# Designing a minibinder for a dioxygenase beta subunit

The binder covers a patch of the aromatic-ring-hydroxylating dioxygenase subunit beta from Pseudomonadota. Here a helical face, with leucines set among charged and polar side chains, lies beside a short strand and several loops. The 67-residue binder meets this surface with two helices and a C-terminal tail.

Target sequence: MTGGLFTEDALSRFVEDEVALLDAGRYDDWLGLFAADGHYWVPLLGARQADPHTHNSIAYEDRLLLQLRIERLKNPRAHSQHPPSQGQHVLQRSRMESVDPGSGVAVLRTPFVYVEARGERELMLTGRYRHTLVREAGALRMQQKRVDLLQPERPLPAIQLFI

Starting binder sequence: MTPEEKEVLKKAEENFPFMLELAREVIRETFPGKSEEELEEIFQELKKELEKYLEFQKKHPLRFIFF

Structure prediction before any mutation:
Amino acid sequence: MTGGLFTEDALSRFVEDEVALLDAGRYDDWLGLFAADGHYWVPLLGARQADPHTHNSIAYEDRLLLQLRIERLKNPRAHSQHPPSQGQHVLQRSRMESVDPGSGVAVLRTPFVYVEARGERELMLTGRYRHTLVREAGALRMQQKRVDLLQPERPLPAIQLFI
Amino acid sequence: MTPEEKEVLKKAEENFPFMLELAREVIRETFPGKSEEELEEIFQELKKELEKYLEFQKKHPLRFIFF
């Protein structure tokens, strides 16, 4: 039964933990939080984009693409940037948008601030997550991590890590 | 085009062949039981996605979360 996994505390803690893994640079562990068919999605039009295929996305990556991106981040030959980037997430309290214990699906919305620092430069992105969380093999997994940036159509600095 | 934009695009183009190398390695490790023909099909699909990313970054060098 999934009752313990789908409480507001457990779901909110999952969201906090997934971004904490990113802040710690624990990308393999972070990838492990995706469902087998999970996706990381940063739509170009932000919250107004309903479909990843009708418009371009800043990122739309399944596990294979994510794995490739992580391997690139880990490879010294691919690290052409000096100094390496570091990221930090700050979240407001998650709110449950929906929970369906029968289907084992929950949707959370979480406001965030993300800072990425590289040398003397920092960039700051703000927006809201939408996490679609499912039960897979007895644990919570991300069916989708959607990142709705505030003003996503503005020019952005090149971002090296995951939002 | 700004110096930052030029540098971003230069690095993207320089890294693209290396990214394709990594893609083959990652696919082989992810799908160890598949035939060479199946691995090649997976690679060609992934390559199309990477080419799409590269072309979009060429049009919008500082708009995307990328290399």

All structures and binding effects here are computed predictions, not experimental measurements. Each trial modifies the best design so far and is compared with it. Residues belong to the binder unless marked as the target's.

## The first helix and its neighbours

Problem 1. If the F18I, E41K, I65T variant were made, would it lose grip on the target?

Solution. No, its predicted grip stays about the same. Phe18, in the first helix, rests against target Asn75, Arg77 and Ala78, whereas the smaller Ile18 reaches only target Arg77. In the tail, Ile65 grazes target Arg69 and Ile159, and Thr65 settles against the latter. Position 41 makes no lasting contact either way. None of these substitutions is kept.

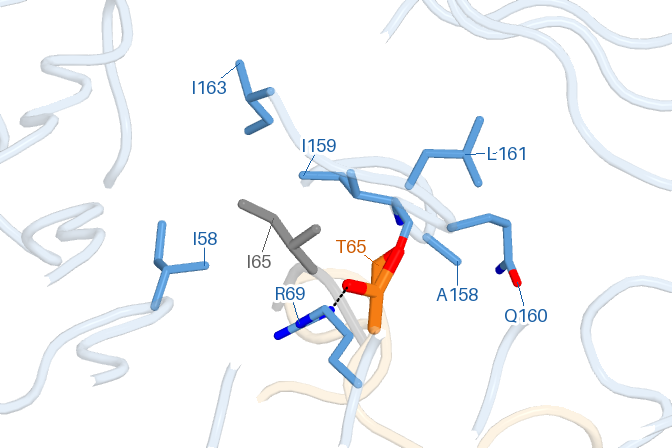
I65T is shown near target Ile58, Arg69 and Ile159, with the old side chain gray, the new one orange and target residues blue. Each close-up shows one of several predicted models, with close polar atoms joined by dashes; the discussion ignores those that don't recur across predictions.

Problem 2. How would A23S change the binder's engagement with the target?

Solution. Modelled engagement is essentially unchanged. Ala23 sits against target Leu68, which the more polar serine only brushes. Phe66 moves onto that leucine, perhaps compensating. Alanine stays.

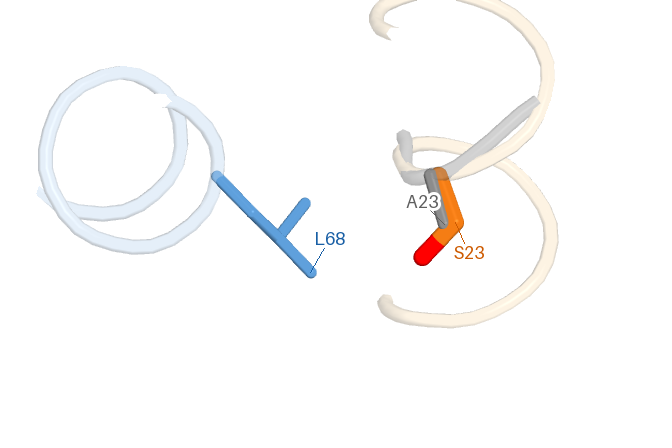
A23S is shown beside target Leu68.

Problem 3. Can the K11N, F18W, F56Y variant out-bind the best design so far?

Solution. No, it is predicted to roughly tie. Asn11 lies more firmly against target Gln81 than lysine does, and Trp18 exchanges target Ala78 for target Arg72. In the second helix, Phe56 contacts target Leu44 and Asn56, but Tyr56 only skims the leucine. Gains and losses may cancel, and the starting design stands.

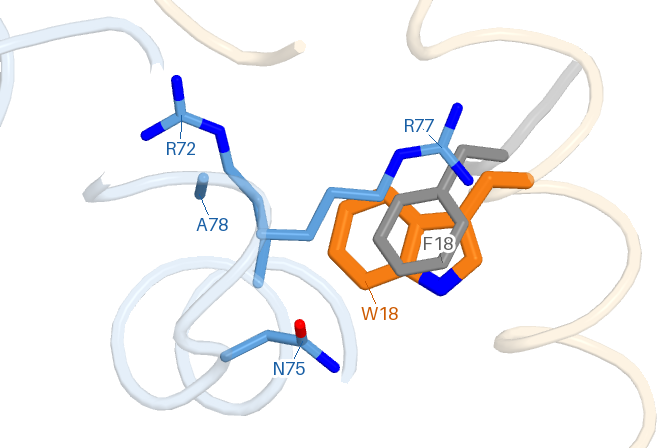
F18W is shown among target Arg72, Asn75, Arg77 and Ala78.

Problem 4. What consequence do A23K, F56I and L62A have for binding?

Solution. Predicted binding becomes far weaker, and the set is dropped. Originally, Ala23 meets target Leu68, Phe56 meets target Leu44 and Asn56, and Leu62 shares a backbone hydrogen bond with target Leu156. The variant cannot be placed reliably on the target, so there are no new contacts to interpret. A long, charged lysine may fit poorly against target Leu68, but no substitution is isolated.

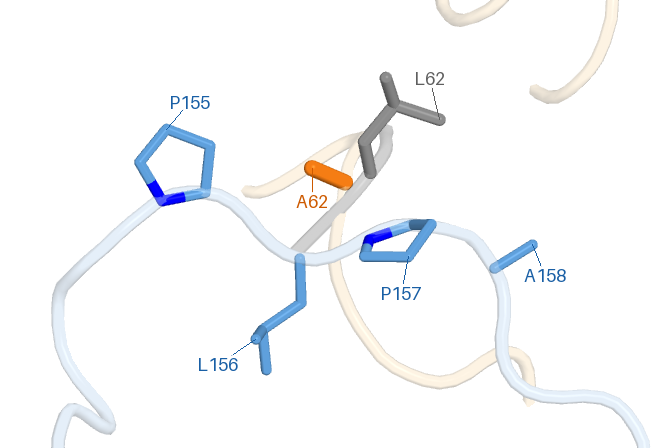
L62A is shown beside target Pro155, Leu156, Pro157 and Ala158.

Problem 5. Does the L22V, Y53H, L62F variant bind less well than the best design so far?

Solution. Yes, it is expected to bind less well. Leu22 spans target Leu68, Glu71 and Arg72, while the shorter valine reaches only the glutamate. His53 still touches target Leu65 but lacks the tyrosine's hydrogen bonds to target Tyr60 and Glu61. Position 62 shifts its backbone pairing from target Leu156 to target Ala158. Thinner contact along the helices is a plausible cause, and the set is discarded.

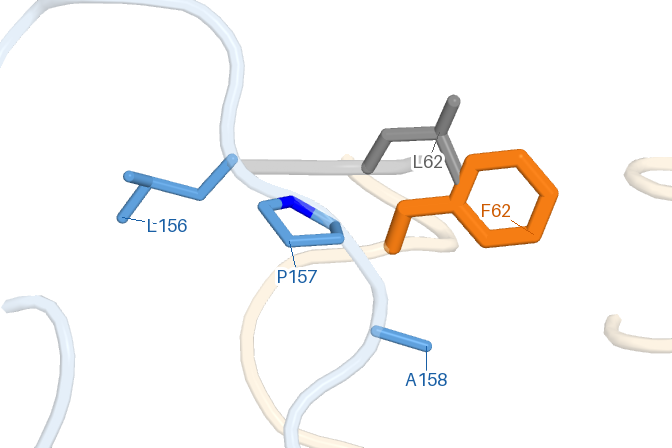
L62F is shown with target Leu156, Pro157 and Ala158.

## The ends of the binder chain

Problem 6. What does E4Q do to the binder's affinity for the target?

Solution. Nothing meaningful; computed affinity holds steady, and Glu4 stays. Neither side chain makes lasting contact from the start of the first helix, so its charge probably matters little.

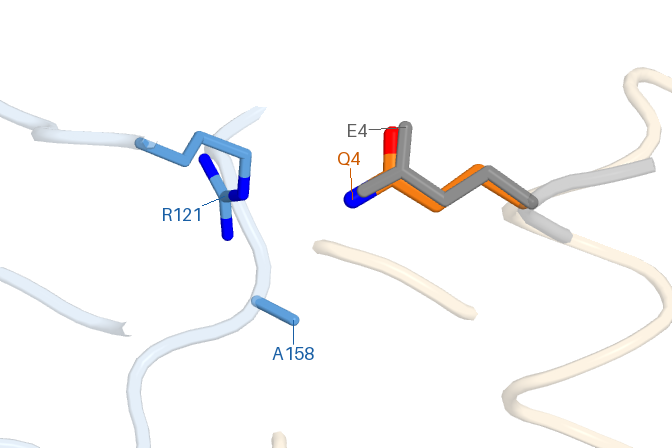
E4Q is shown with target Arg121 and Ala158.

Problem 7. If the I65V variant were made, would its grip loosen?

Solution. No, its modelled grip is about the same. Unlike the loosely placed isoleucine, Val65 leans on target Ala158 and pairs its backbone with target Ile159. However, Leu62 loses its backbone bond to target Leu156. The tail seems to trade one attachment for another, and Ile65 stays.

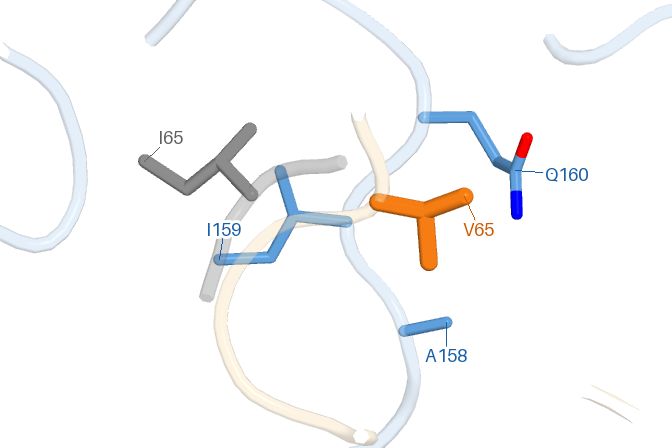
I65V is shown near target Ala158, Ile159 and Gln160, with the old binder laid onto the new pose.

## Along the target's helical face

Problem 8. How would F18W alone change engagement with the target?

Solution. It strengthens predicted engagement and is carried forward. Trp18 keeps phenylalanine's contacts with target Asn75 and Arg77, gives up target Ala78 and gains target Arg72. Its broad indole ring may suit the flat, charged ends of these arginines. Glu21 loses its salt bridge to target Arg77, while the tail gains contacts. The tie in trial 3 suggests that the accompanying substitutions there mask the benefit.

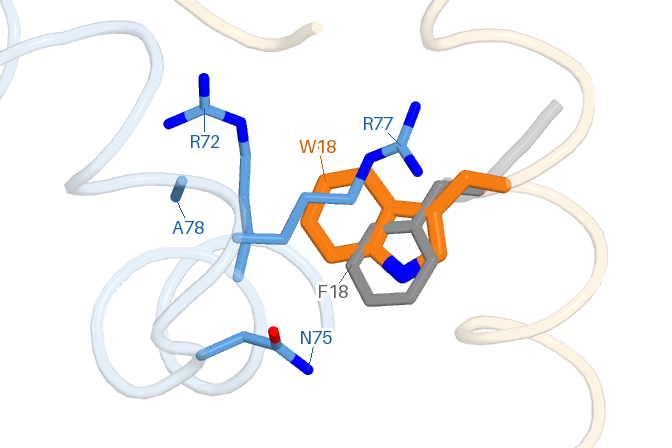
F18W is shown against target Arg72, Asn75, Arg77 and Ala78.

Problem 9. Can the E29M variant out-bind the best design so far?

Solution. No, the prediction is a near tie. Glu29 has no stable partner, whereas Met29 reaches from the first helix to target Gln67 and Glu71. Covering these polar residues with a nonpolar side chain may earn little, and it is not adopted.

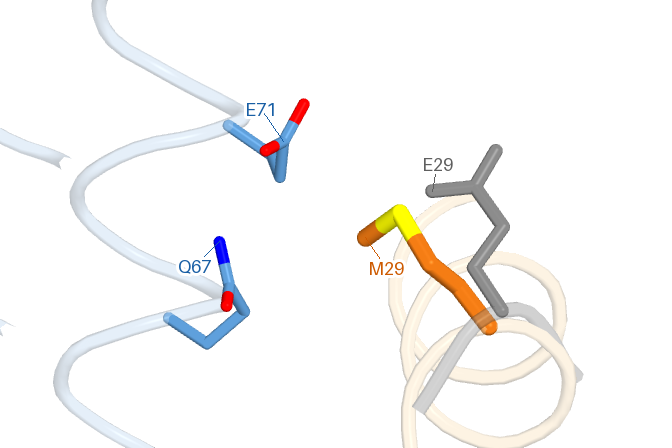
E29M is shown beside target Gln67 and Glu71.

Problem 10. What consequence does L50F have for binding?

Solution. Computed binding becomes weaker, so Leu50 stays. Either side chain reaches target Leu68 from the second helix, but with phenylalanine the first helix's contacts shift. Despite gains nearer the N-terminus, Trp18 loses target Arg77, Leu22 loses target Arg72 and Val26 loses target Glu71. The bulkier ring may push the helices out of position.

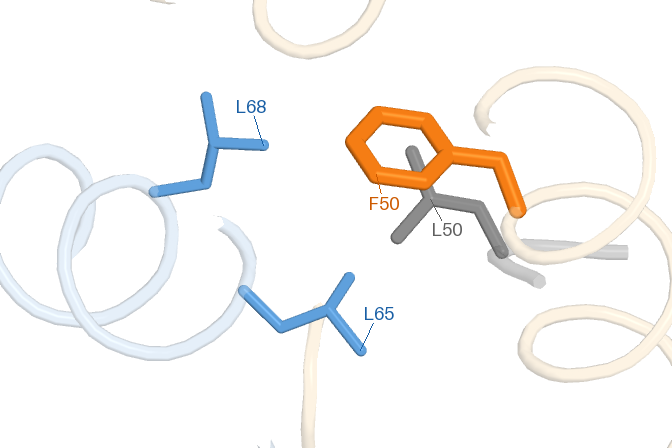
L50F is shown with target Leu65 and Leu68.

## The tail and the helices beside it

Problem 11. Does the I65Q variant bind less well than the best design so far?

Solution. No, it is predicted to bind about as well. Ile65 now contacts target His82, Ala158 and Gln160 and pairs with the backbone of target Ile159. Gln65 retains the alanine contact and a hydrogen bond to that backbone, suggesting that a nonpolar side chain is optional here. The substitution is not kept.

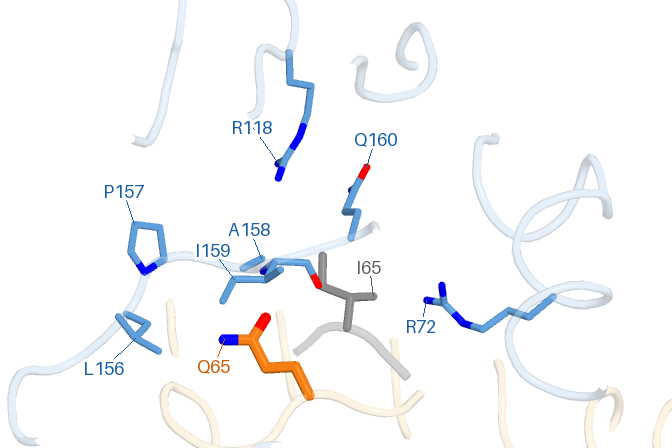
I65Q is shown near target Ala158, Ile159 and Gln160.

Problem 12. What do E49K, Y53K and F64S do to affinity?

Solution. They raise predicted affinity, and all are carried forward. Glu49 has no stable contact, but Lys49 forms a salt bridge with target Asp62. Lys53 replaces tyrosine's hydrogen bonds to target Tyr60 and Glu61 with a salt bridge to that glutamate, and touches target Leu65. Ser64 gives up phenylalanine's broad packing, including on target Tyr40, Ala59 and Ile159, and only grazes target Ile58. Matching the acidic patch with lysines plausibly helps, although no substitution is tested alone.

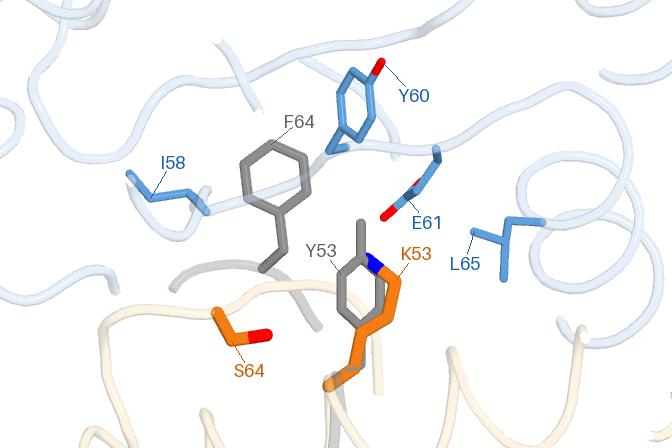
F64S and Y53K are shown with target Ile58, Tyr60, Glu61 and Leu65, with the old binder laid onto the new pose.

Problem 13. If the N15K, L22A, F66K variant were made, would it lose grip?

Solution. Yes, its predicted grip loosens greatly, and the set is dropped. Ala22 barely reaches the surface that leucine covers. Phe66 lies against target Glu61, Leu65 and Arg69, whereas Lys66 moves to target Ile159 and Gln160, near the like charge of target Arg118. Position 15 swaps a glancing contact with target Arg72 for one with target Ser80, and Trp18 loses much of its packing. Lost packing and repulsion could both contribute.

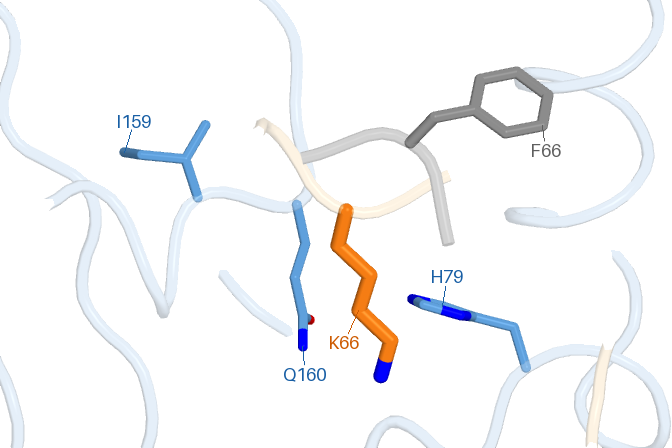
F66K is shown near target His79, Ile159 and Gln160, with the old binder laid onto the new pose.

Problem 14. How would E7S, N15D and F56Y change engagement?

Solution. They leave modelled engagement about the same and are not kept. Asp15 turns a faint contact with target Arg72 into a salt bridge, but Lys11 also approaches that arginine, possibly offsetting the attraction. Ser7 newly brushes target His82, while Tyr56 keeps target Asn56 and loses target Leu44.

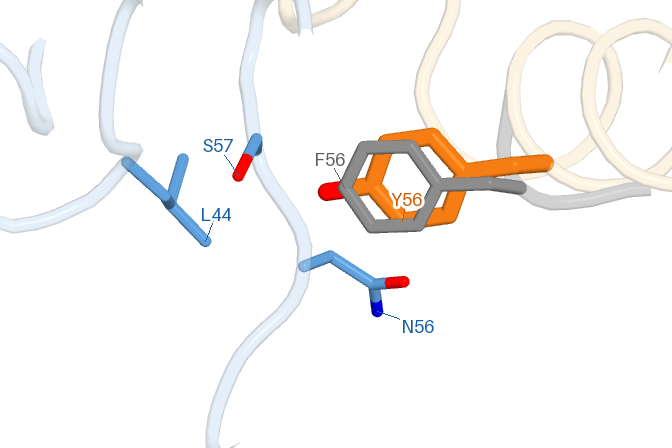
F56Y is shown beside target Leu44, Asn56 and Ser57.

Problem 15. Can the F56M variant out-bind the best design so far?

Solution. No, it is expected to come out about even. Met56 holds on to target Asn56 but not target Leu44, and the first helix exchanges some contacts. A long, flexible nonpolar side chain appears to be an adequate stand-in for the ring. Phe56 stays.

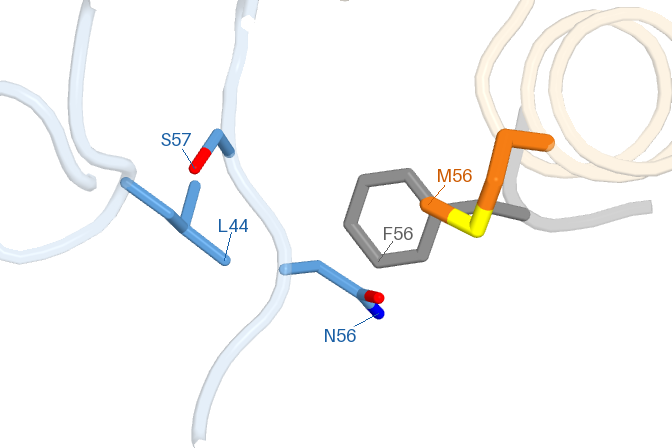
F56M is shown with target Leu44, Asn56 and Ser57.

Problem 16. What consequence does I65S have for binding?

Solution. None of note; predicted binding is about the same. Ile65 here rests on target Ile58, Ala59 and Ile159. Serine keeps the last of these and hydrogen-bonds to target Arg69, so polar contacts may replace the lost packing. Ile65 stays.

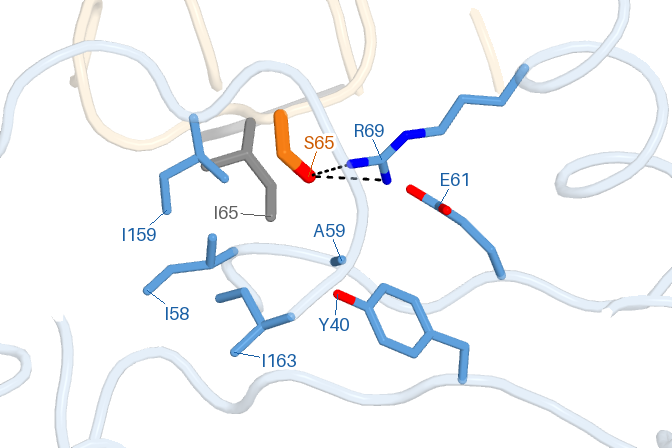
I65S is shown among target Ile58, Ala59, Arg69 and Ile159.

Problem 17. Does the F31L, L46Y, F66P variant bind less well than the best design so far?

Solution. No, it is predicted to bind better, and the set is carried forward. Tyr46, in the second helix, preserves leucine's contacts with target Leu64 and Leu65 and adds packing and a hydrogen bond to target Asp62. Pro66 leaves phenylalanine's site to rest on target Ala158, with its backbone bonded to target Arg69. Between the helices, Leu31 only skims target Leu64, which Phe31 contacts fully. Tyrosine's ring and hydroxyl may suit this mixed surface, and proline may stiffen the tail, but their contributions cannot be separated.

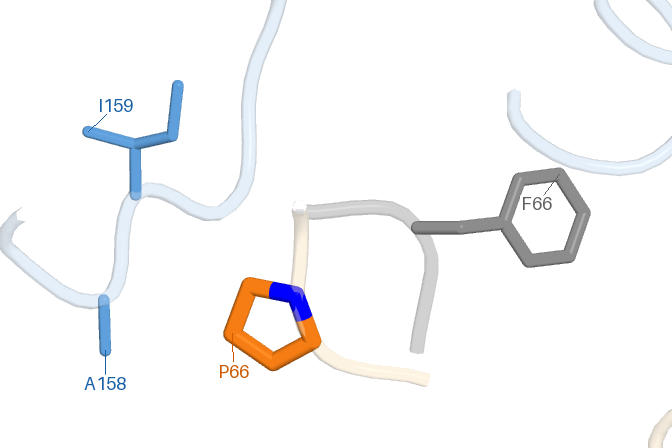
F66P is shown beside target Ala158 and Ile159, with the old binder laid onto the new pose.

## Aromatic side chains near the target's loops

Problem 18. What does F56A do to affinity?

Solution. It lowers computed affinity, so Phe56 stays. Alanine retains target Asn56 and loses target Leu44, but so does the tolerated methionine, so that loss alone is no explanation. Here Leu62 also loses its contact with target Pro155 and its backbone bond to target Leu156. Bulk at position 56 may help seat the nearby tail.

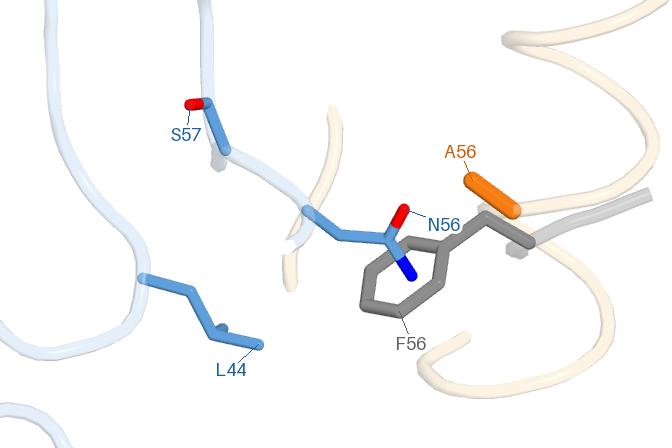
F56A is shown near target Leu44, Asn56 and Ser57.

Problem 19. If the K10R, W18F, I65T variant were made, would it lose grip?

Solution. Yes, its modelled grip loosens sharply, and the set is discarded. Phe18 keeps target Asn75 and Ala78 but loses target Arg72 and Arg77. Position 65 moves from target Ile58 and Ile159 to target Arg69, and Pro66 loses its hold on target Arg69 and Ala158. Position 10 has no lasting contact either way. Trial 8 suggests that removing tryptophan contributes, though the shifted tail may share the cost.

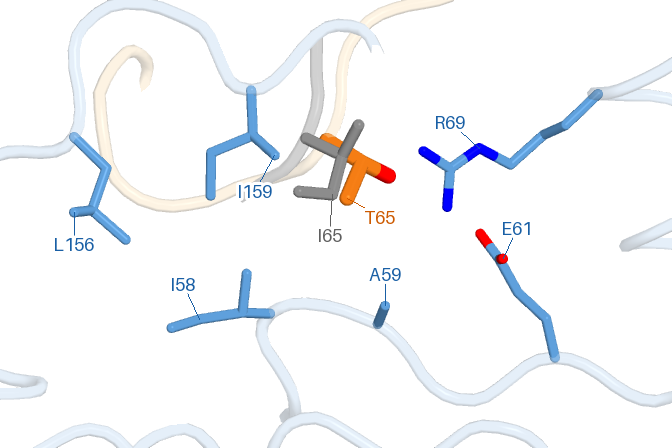
I65T is shown among target Ile58, Ala59, Arg69 and Ile159.

## The whole interface

The best design overall comes from trial 17. It carries F18W, F31L, L46Y, E49K, Y53K, F64S and F66P, has a confidently modelled interface, and is predicted to bind far better than the starting design.

Final binder sequence: MTPEEKEVLKKAEENFPWMLELAREVIRETLPGKSEEELEEIFQEYKKKLEKKLEFQKKHPLRSIPF

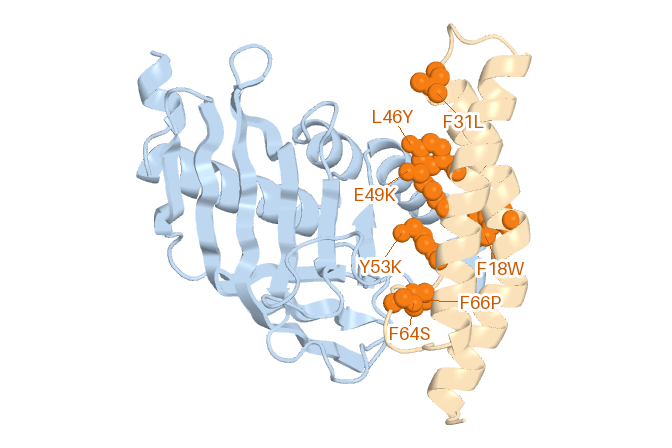
The final complex is shown with the target pale blue, the binder pale orange and the side chains that differ from the start as orange spheres.

On the first helix, the predictions favor tryptophan at position 18, against target Arg72 and Arg77; it is the only substitution shown to help on its own. Beside it, nonpolar Met19, Leu22, Ala23 and Val26 surround target Leu68, joined by Leu50 from the second helix. That helix also presents Tyr46, Lys49 and Lys53 to the acidic patch at target Glu61 and Asp62, suggesting a preference for hydrogen-bond donors and positive charge, though the evidence comes from combined substitutions. Position 56 favors a sizeable side chain such as phenylalanine or methionine.

The tail attaches largely through hydrogen bonds involving backbone atoms, at Leu62, Arg63, Pro66 and Phe67, while position 65 accepts valine, glutamine or serine in the designs tested. The predictions argue against phenylalanine at 50 and alanine at 56. More tentatively, since these changes come only in groups, they also disfavor shortening Leu22, returning Trp18 to phenylalanine, and placing lysine at 23 or 66.